# Fitting a nanobody to an anti-sigma factor antagonist

A methionine, with its long, flexible, sulfur-containing side chain, stands out on a largely helical surface of the anti-sigma factor antagonist from Nocardiaceae. This surface was the target for a nanobody (VHH).

Target sequence: MPDSSSGPRFEIEVEAFGSTSVVTVIGDIDMTTTESFRSAIESALTASPTALVVDFTEVGFLGTSAMTVLVSAHDRVGEETSILVVANKPATRRPFELAGLTDVLSVHSTRTSAVESAQGSGPGTD

Starting nanobody: EVQLVESGGGVVQPGGSLRLSCVASRIIGDDYIFAWYRQTPGNQRDWLATIVLERSTFYADSVKGRFTVSRDNAKNTVYLQMNSLRPEDTALYYCRDNYNEYWGQGTLVTVSS

Folding the sequences together gives this model.
Amino acid sequence: MPDSSSGPRFEIEVEAFGSTSVVTVIGDIDMTTTESFRSAIESALTASPTALVVDFTEVGFLGTSAMTVLVSAHDRVGEETSILVVANKPATRRPFELAGLTDVLSVHSTRTSAVESAQGSGPGTD
Amino acid sequence: EVQLVESGGGVVQPGGSLRLSCVASRIIGDDYIFAWYRQTPGNQRDWLATIVLERSTFYADSVKGRFTVSRDNAKNTVYLQMNSLRPEDTALYYCRDNYNEYWGQGTLVTVSS
């Protein structure tokens, strides 16, 4: 089947690792891709994970709609699910800083840091 | 790029109230995210509050319960309602949106008896 698309690729993978869901996004989140991103976040939250890691490492442009999707999810899940963001480039990290959301969402530079925070930095029961 | 102008600062006694305004130079849409900050001399700017859409609001612990952020898109204005003001709230107050890397001049709030 020919793929004649000349636009940038946009892909989303949703994976579960125990009680942590990881959403990996490749490409740009803008007005044409926002609904795909929203659907992936909603799907990942259906499993009621204790943590959701959203990995923007391969994202080139992070539109405001991506932040509003995450804020809406954060408001809905409250303390039941921790939402962690991987943003290691100015294009993905700076929008959270400008919006004052780095104090609202847990922003990390690497997937490893986010996953470790999700699994080991909560209130100690051990 | 939207330019934001802060106003509404002034001198008020402890326990008093003020409402700050942040007026945008153009029509703003729902996709704008706004935040309020304040700064005392010699210190970095402190985040106070963020509003996402018209109903998702977030506050720093130091102001939670006393300050309320809101927006009126028809007036291109974001508000910060400040109640139960304390001397330590004395500062220059700034608003910012998620598209703008520059700070305005701010509006001065002085809380003193």

The structures and binding effects described here are a model's predictions, presumably sensible but never measured. Residues are numbered sequentially along each chain, without an antibody numbering scheme. All substitutions were in the binder, and each mutant was compared with the incumbent, the best design so far.

## 1. I33→E + F58→N

By the model, I33→E + F58→N made binding far less likely. I33 in CDR1 had rested against target T64, M67 and A99, and F58 in CDR2 against target V71, H74 and V104. The mutant could not be placed reliably, perhaps because charged and polar groups are costly to bury against mostly nonpolar partners.

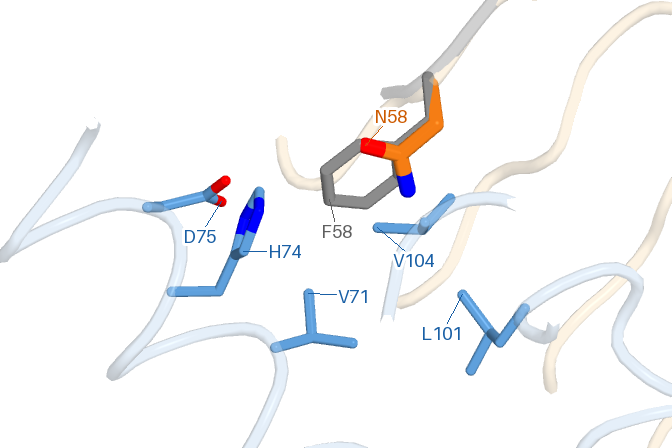
F58→N overlaid on the earlier pose, with the old side chain gray, the new one orange, and target V71, H74, L101 and V104 blue. Each close-up shows one of several predicted models, with close polar atoms joined by dashes; the text goes by what most predictions agree on, which may be fewer bonds.

## 2. F58→W + E101→D

The F58→W + E101→D mutant was predicted to be less likely to bind. Tryptophan kept target V71 and V104 but lost H74. In CDR3, the shorter aspartate gave up glutamate's salt bridge to target R94, and binder S56 also lost its hydrogen bond to target D75. Either substitution could have been responsible.

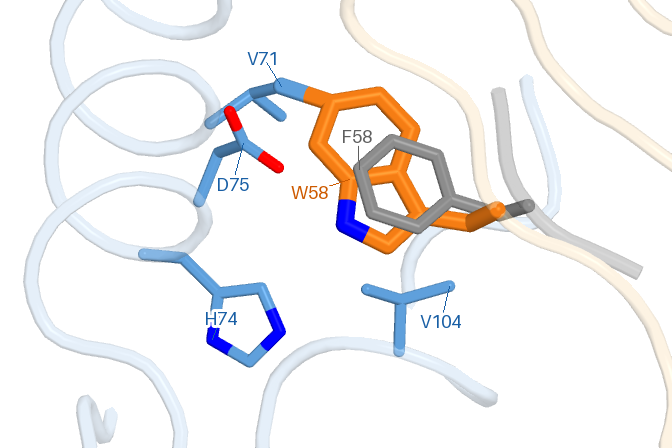
F58→W beside target V71, H74, D75 and V104.

## 3. T50→S + R96→K

With T50→S + R96→K, the modelled chance of binding fell. Serine preserved the hydrogen bond from CDR2 to the backbone of target A99 but, lacking threonine's methyl group, no longer packed against target L101. In CDR3, lysine only grazed target L98, where arginine had lain. Thinner packing was a plausible cause.

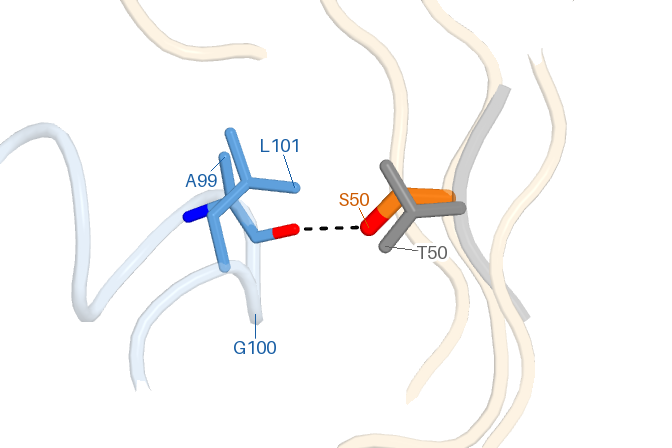
T50→S near target A99, G100 and L101.

## 4. F58→H + Y99→D

F58→H + Y99→D gave a mutant more likely to bind, by the model, and it became the incumbent. Histidine retained only target V104, and aspartate lost tyrosine's hydrogen bond to target T64. The benefit may have arisen elsewhere: binder A35 and N98 gained packing against target A99 and M67, respectively, and framework Y37 hydrogen-bonded to the backbone of target L98.

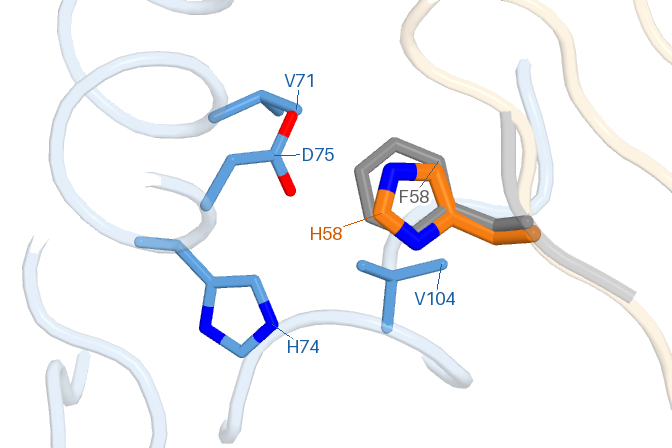
F58→H with target V71, H74, D75 and V104.

## 5. I28→F + N98→F

The model judged I28→F + N98→F more likely to bind, and both substitutions were kept. Position 28 made no steady contact before or after. N98 had hydrogen-bonded to target T64 and packed against T64 and M67. F98 bonded to that threonine through its backbone and lay against target L98 and A99, nonpolar partners suited to a phenyl ring. Framework W47 also gained contact with target A99, while binder I33 and A35 lost it.

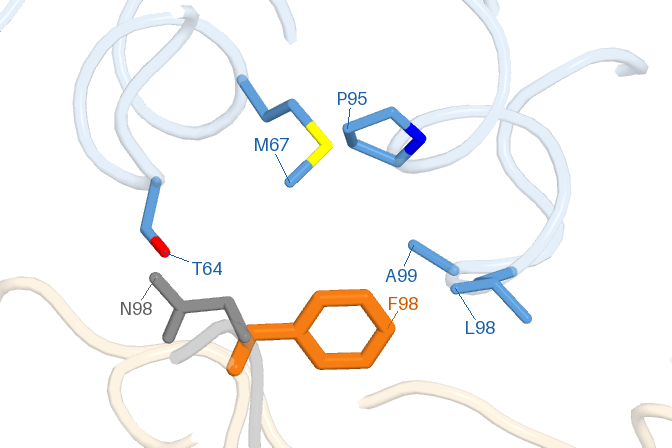
N98→F among target T64, M67, L98 and A99, with the old binder overlaid on the new pose.

## 6. S56→K + F98→K

After S56→K + F98→K, binding was far less likely in the model, which found no dependable arrangement of the pair. S56 had hydrogen-bonded to target D75. Lysine might have paired with that aspartate, but a second lysine at binder position 98 probably fitted poorly against nonpolar target L98 and A99.

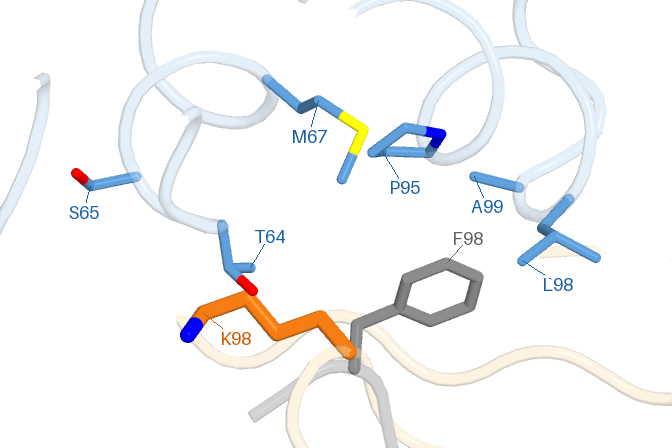
F98→K superimposed on the earlier pose near target T64, M67, L98 and A99.

## 7. Y32→D + H58→F

Y32→D + H58→F raised the predicted likelihood of binding and was carried forward. The restored phenylalanine added target V71 to histidine's partners, L101 and V104, and binder L53 reached target S72. Fuller nonpolar packing may have helped. Neither residue at position 32 touched the target steadily, although an indirect contribution remained possible.

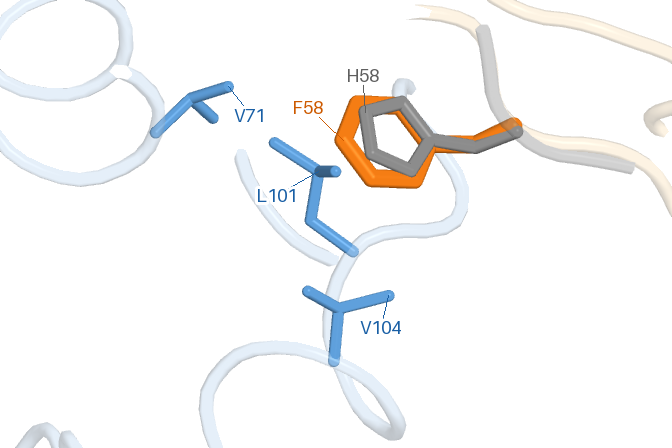
H58→F beside target V71, L101 and V104.

## 8. F28→I + G29→S

The F28→I + G29→S mutant was about as likely to bind as the incumbent, by the model, and was not adopted. Neither CDR1 position had a lasting target contact in either design, consistent with this tolerance.

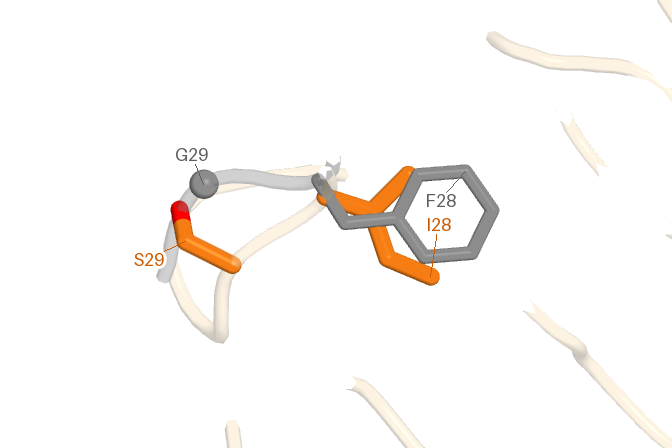
F28→I + G29→S, with no target residue near enough to draw.

## 9. F58→D + F98→W

Predicted binding became far less likely with F58→D + F98→W, and no reliable complex emerged. Aspartate put a charge where a ring had covered target V71, L101 and V104. Tryptophan may also have been too bulky for the place F98 occupied against target M67, L98 and A99.

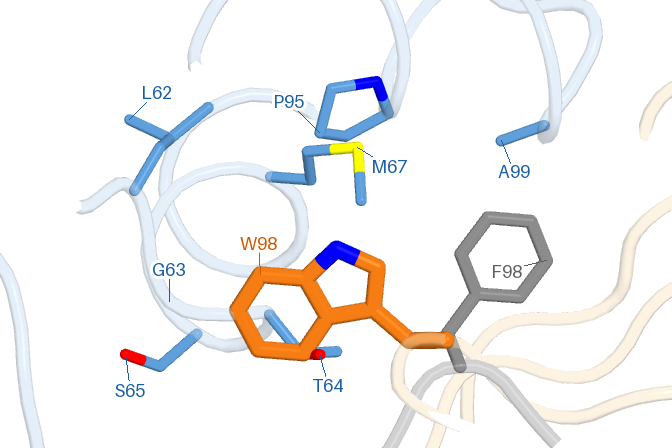
F98→W overlaid on the earlier pose among target T64, M67, P95 and A99.

## 10. T50→L + F58→L

T50→L + F58→L left the nanobody far less likely to bind, by the model, and its placement was uncertain. Leucine lacks the hydroxyl with which T50 could bond to the backbone of target A99. At binder position 58, it replaced a flat ring with a smaller, branched group. Hydrophobicity alone apparently did not suffice.

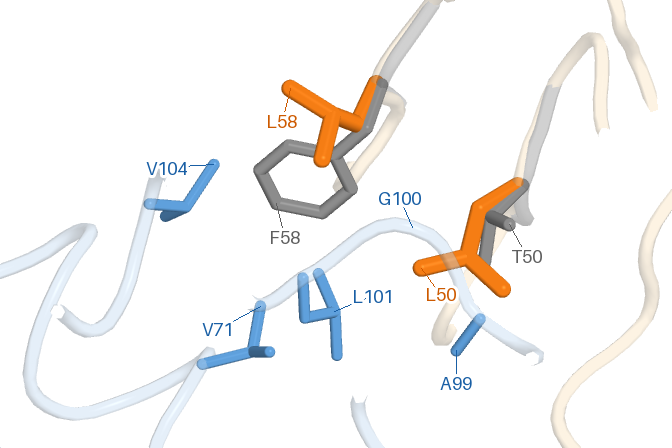
T50→L + F58→L on the earlier pose, with target V71, A99, L101 and V104.

## 11. F58→V + D99→H

The model rated F58→V + D99→H less likely to bind. The short valine reached target V104 but lost V71 and L101. Binder D99, which hydrogen-bonded to target T64 in the incumbent, gave way to a histidine that merely brushed it. Both losses could have mattered.

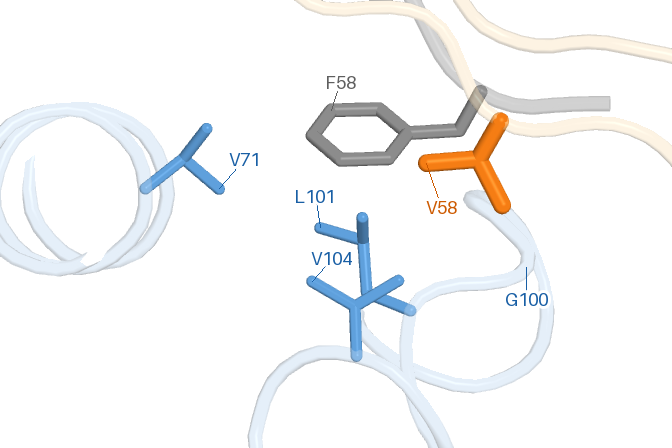
F58→V near target V71, G100, L101 and V104.

## 12. L53→G + S56→N

With L53→G + S56→N in CDR2, the mutant was more likely to bind, by the model, and replaced the incumbent. Glycine surrendered leucine's packing against target T68 and S72. Asparagine exchanged serine's hydrogen bond to target D75 for packing against V71 and D75. These contacts did not readily explain the gain, though glycine may have let the loop settle differently.

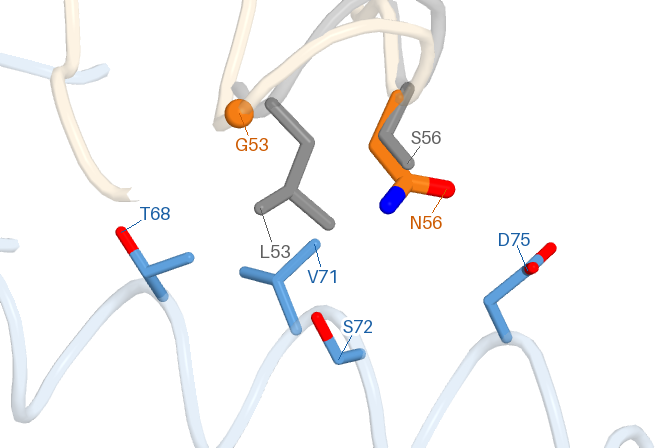
L53→G + S56→N alongside target T68, V71, S72 and D75.

## 13. N56→S + F98→N

Restoring two starting residues, N56→S + F98→N, sharply lowered the modelled likelihood of binding. Serine regained its hydrogen bond to target D75, and asparagine bonded to target T64. However, these positions lost their packing against target V71, D75, M67, L98 and A99, suggesting that hydrogen bonds could not replace the covered surface.

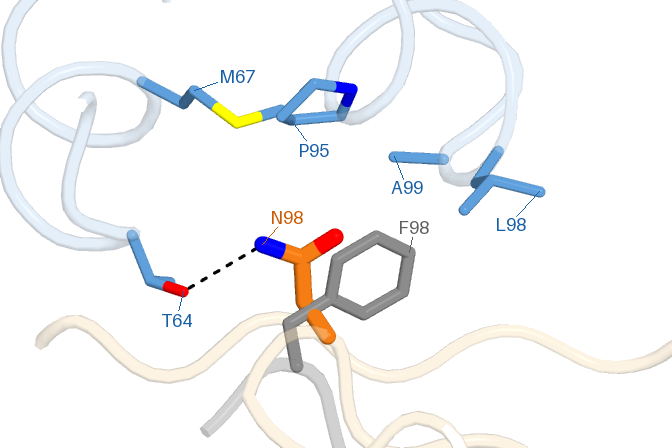
F98→N with target T64, M67, L98 and A99.

## 14. I33→E + G53→W

The I33→E + G53→W mutant was far less likely to bind, according to the model, and had no trustworthy pose. Glutamate brought charge to where isoleucine had met target T64 and M67, while tryptophan may have crowded or constrained CDR2. The effects could not be separated.

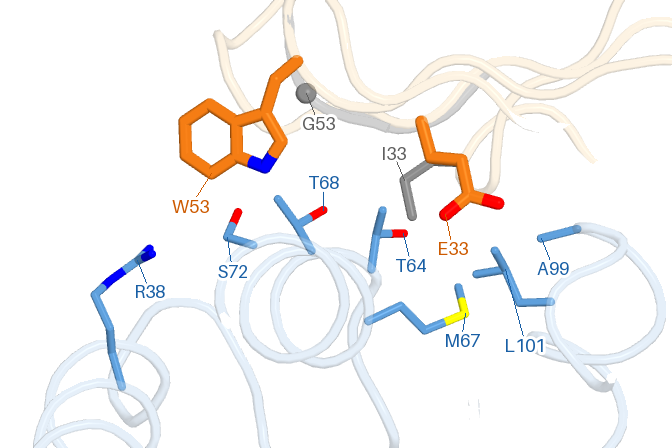
I33→E + G53→W superimposed on the earlier pose near target T64, M67, T68 and S72.

## 15. T50→M + N56→P

For T50→M + N56→P, the model found binding far less likely and offered no convincing placement. Methionine removed the hydroxyl beside target A99. Proline, which restricts the backbone, may have distorted the loop where N56 had met target V71 and D75.

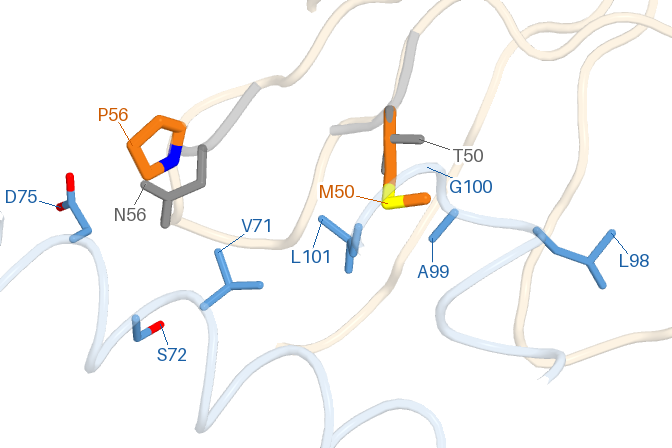
T50→M + N56→P on the earlier pose, beside target V71, D75, A99 and L101.

## 16. I33→Y + T50→M

I33→Y + T50→M was predicted to be far less likely to bind, and the geometry of the complex was unresolved. Both substitutions enlarged compact, β-branched residues. Crowding near target T64, M67 and A99, or loss of the T50 hydrogen bond, could have explained the result.

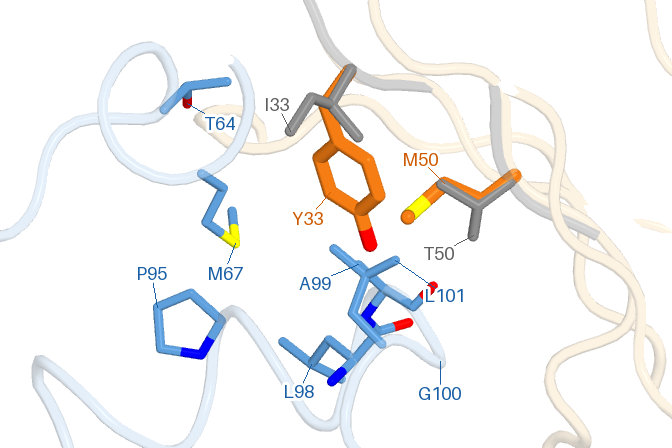
I33→Y + T50→M overlaid on the earlier pose among target T64, M67, A99 and L101.

## The final design

Mutant 12 was the best overall and, by the model, far more likely to bind than the starting nanobody. It carried I28→F + Y32→D + L53→G + S56→N + N98→F + Y99→D, and its interface was predicted with confidence.

Final sequence: EVQLVESGGGVVQPGGSLRLSCVASRIFGDDDIFAWYRQTPGNQRDWLATIVGERNTFYADSVKGRFTVSRDNAKNTVYLQMNSLRPEDTALYYCRDFDNEYWGQGTLVTVSS

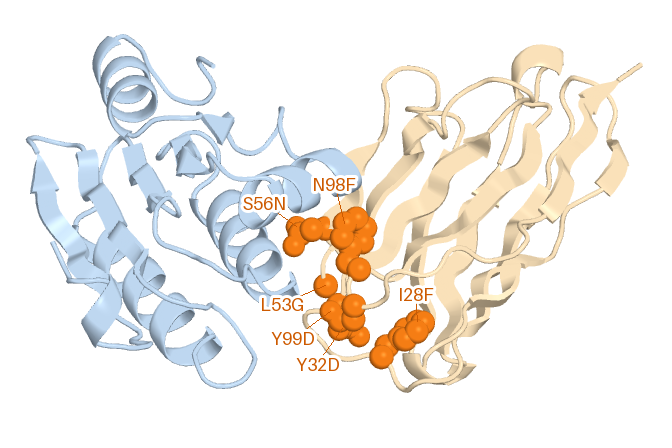
The final complex, with the target pale blue, the binder pale orange and side chains that differ from the start as orange spheres.

## What the target wants from a binder

The predictions favored phenylalanine at two binder positions: 58, against target V71, L101 and V104, and 98, against target M67, L98 and A99. They also favored a compact, nonpolar I33 beside target M67, and T50 bonded to the backbone of target A99. In CDR2, flexible G53 together with neutral, polar N56 was preferred.

Polar contacts completed the modelled interface. Binder D31 formed a salt bridge with target R38, binder D99 bonded to target T64, and framework Y37 and W47 bonded to the target backbone at L98 and A99.

The predictions disfavored mutants with charge at binder position 33, 58 or 98, larger residues at 33 or 50, or smaller aliphatic residues at 58. Because substitutions came in pairs, each single-position preference remained an inference.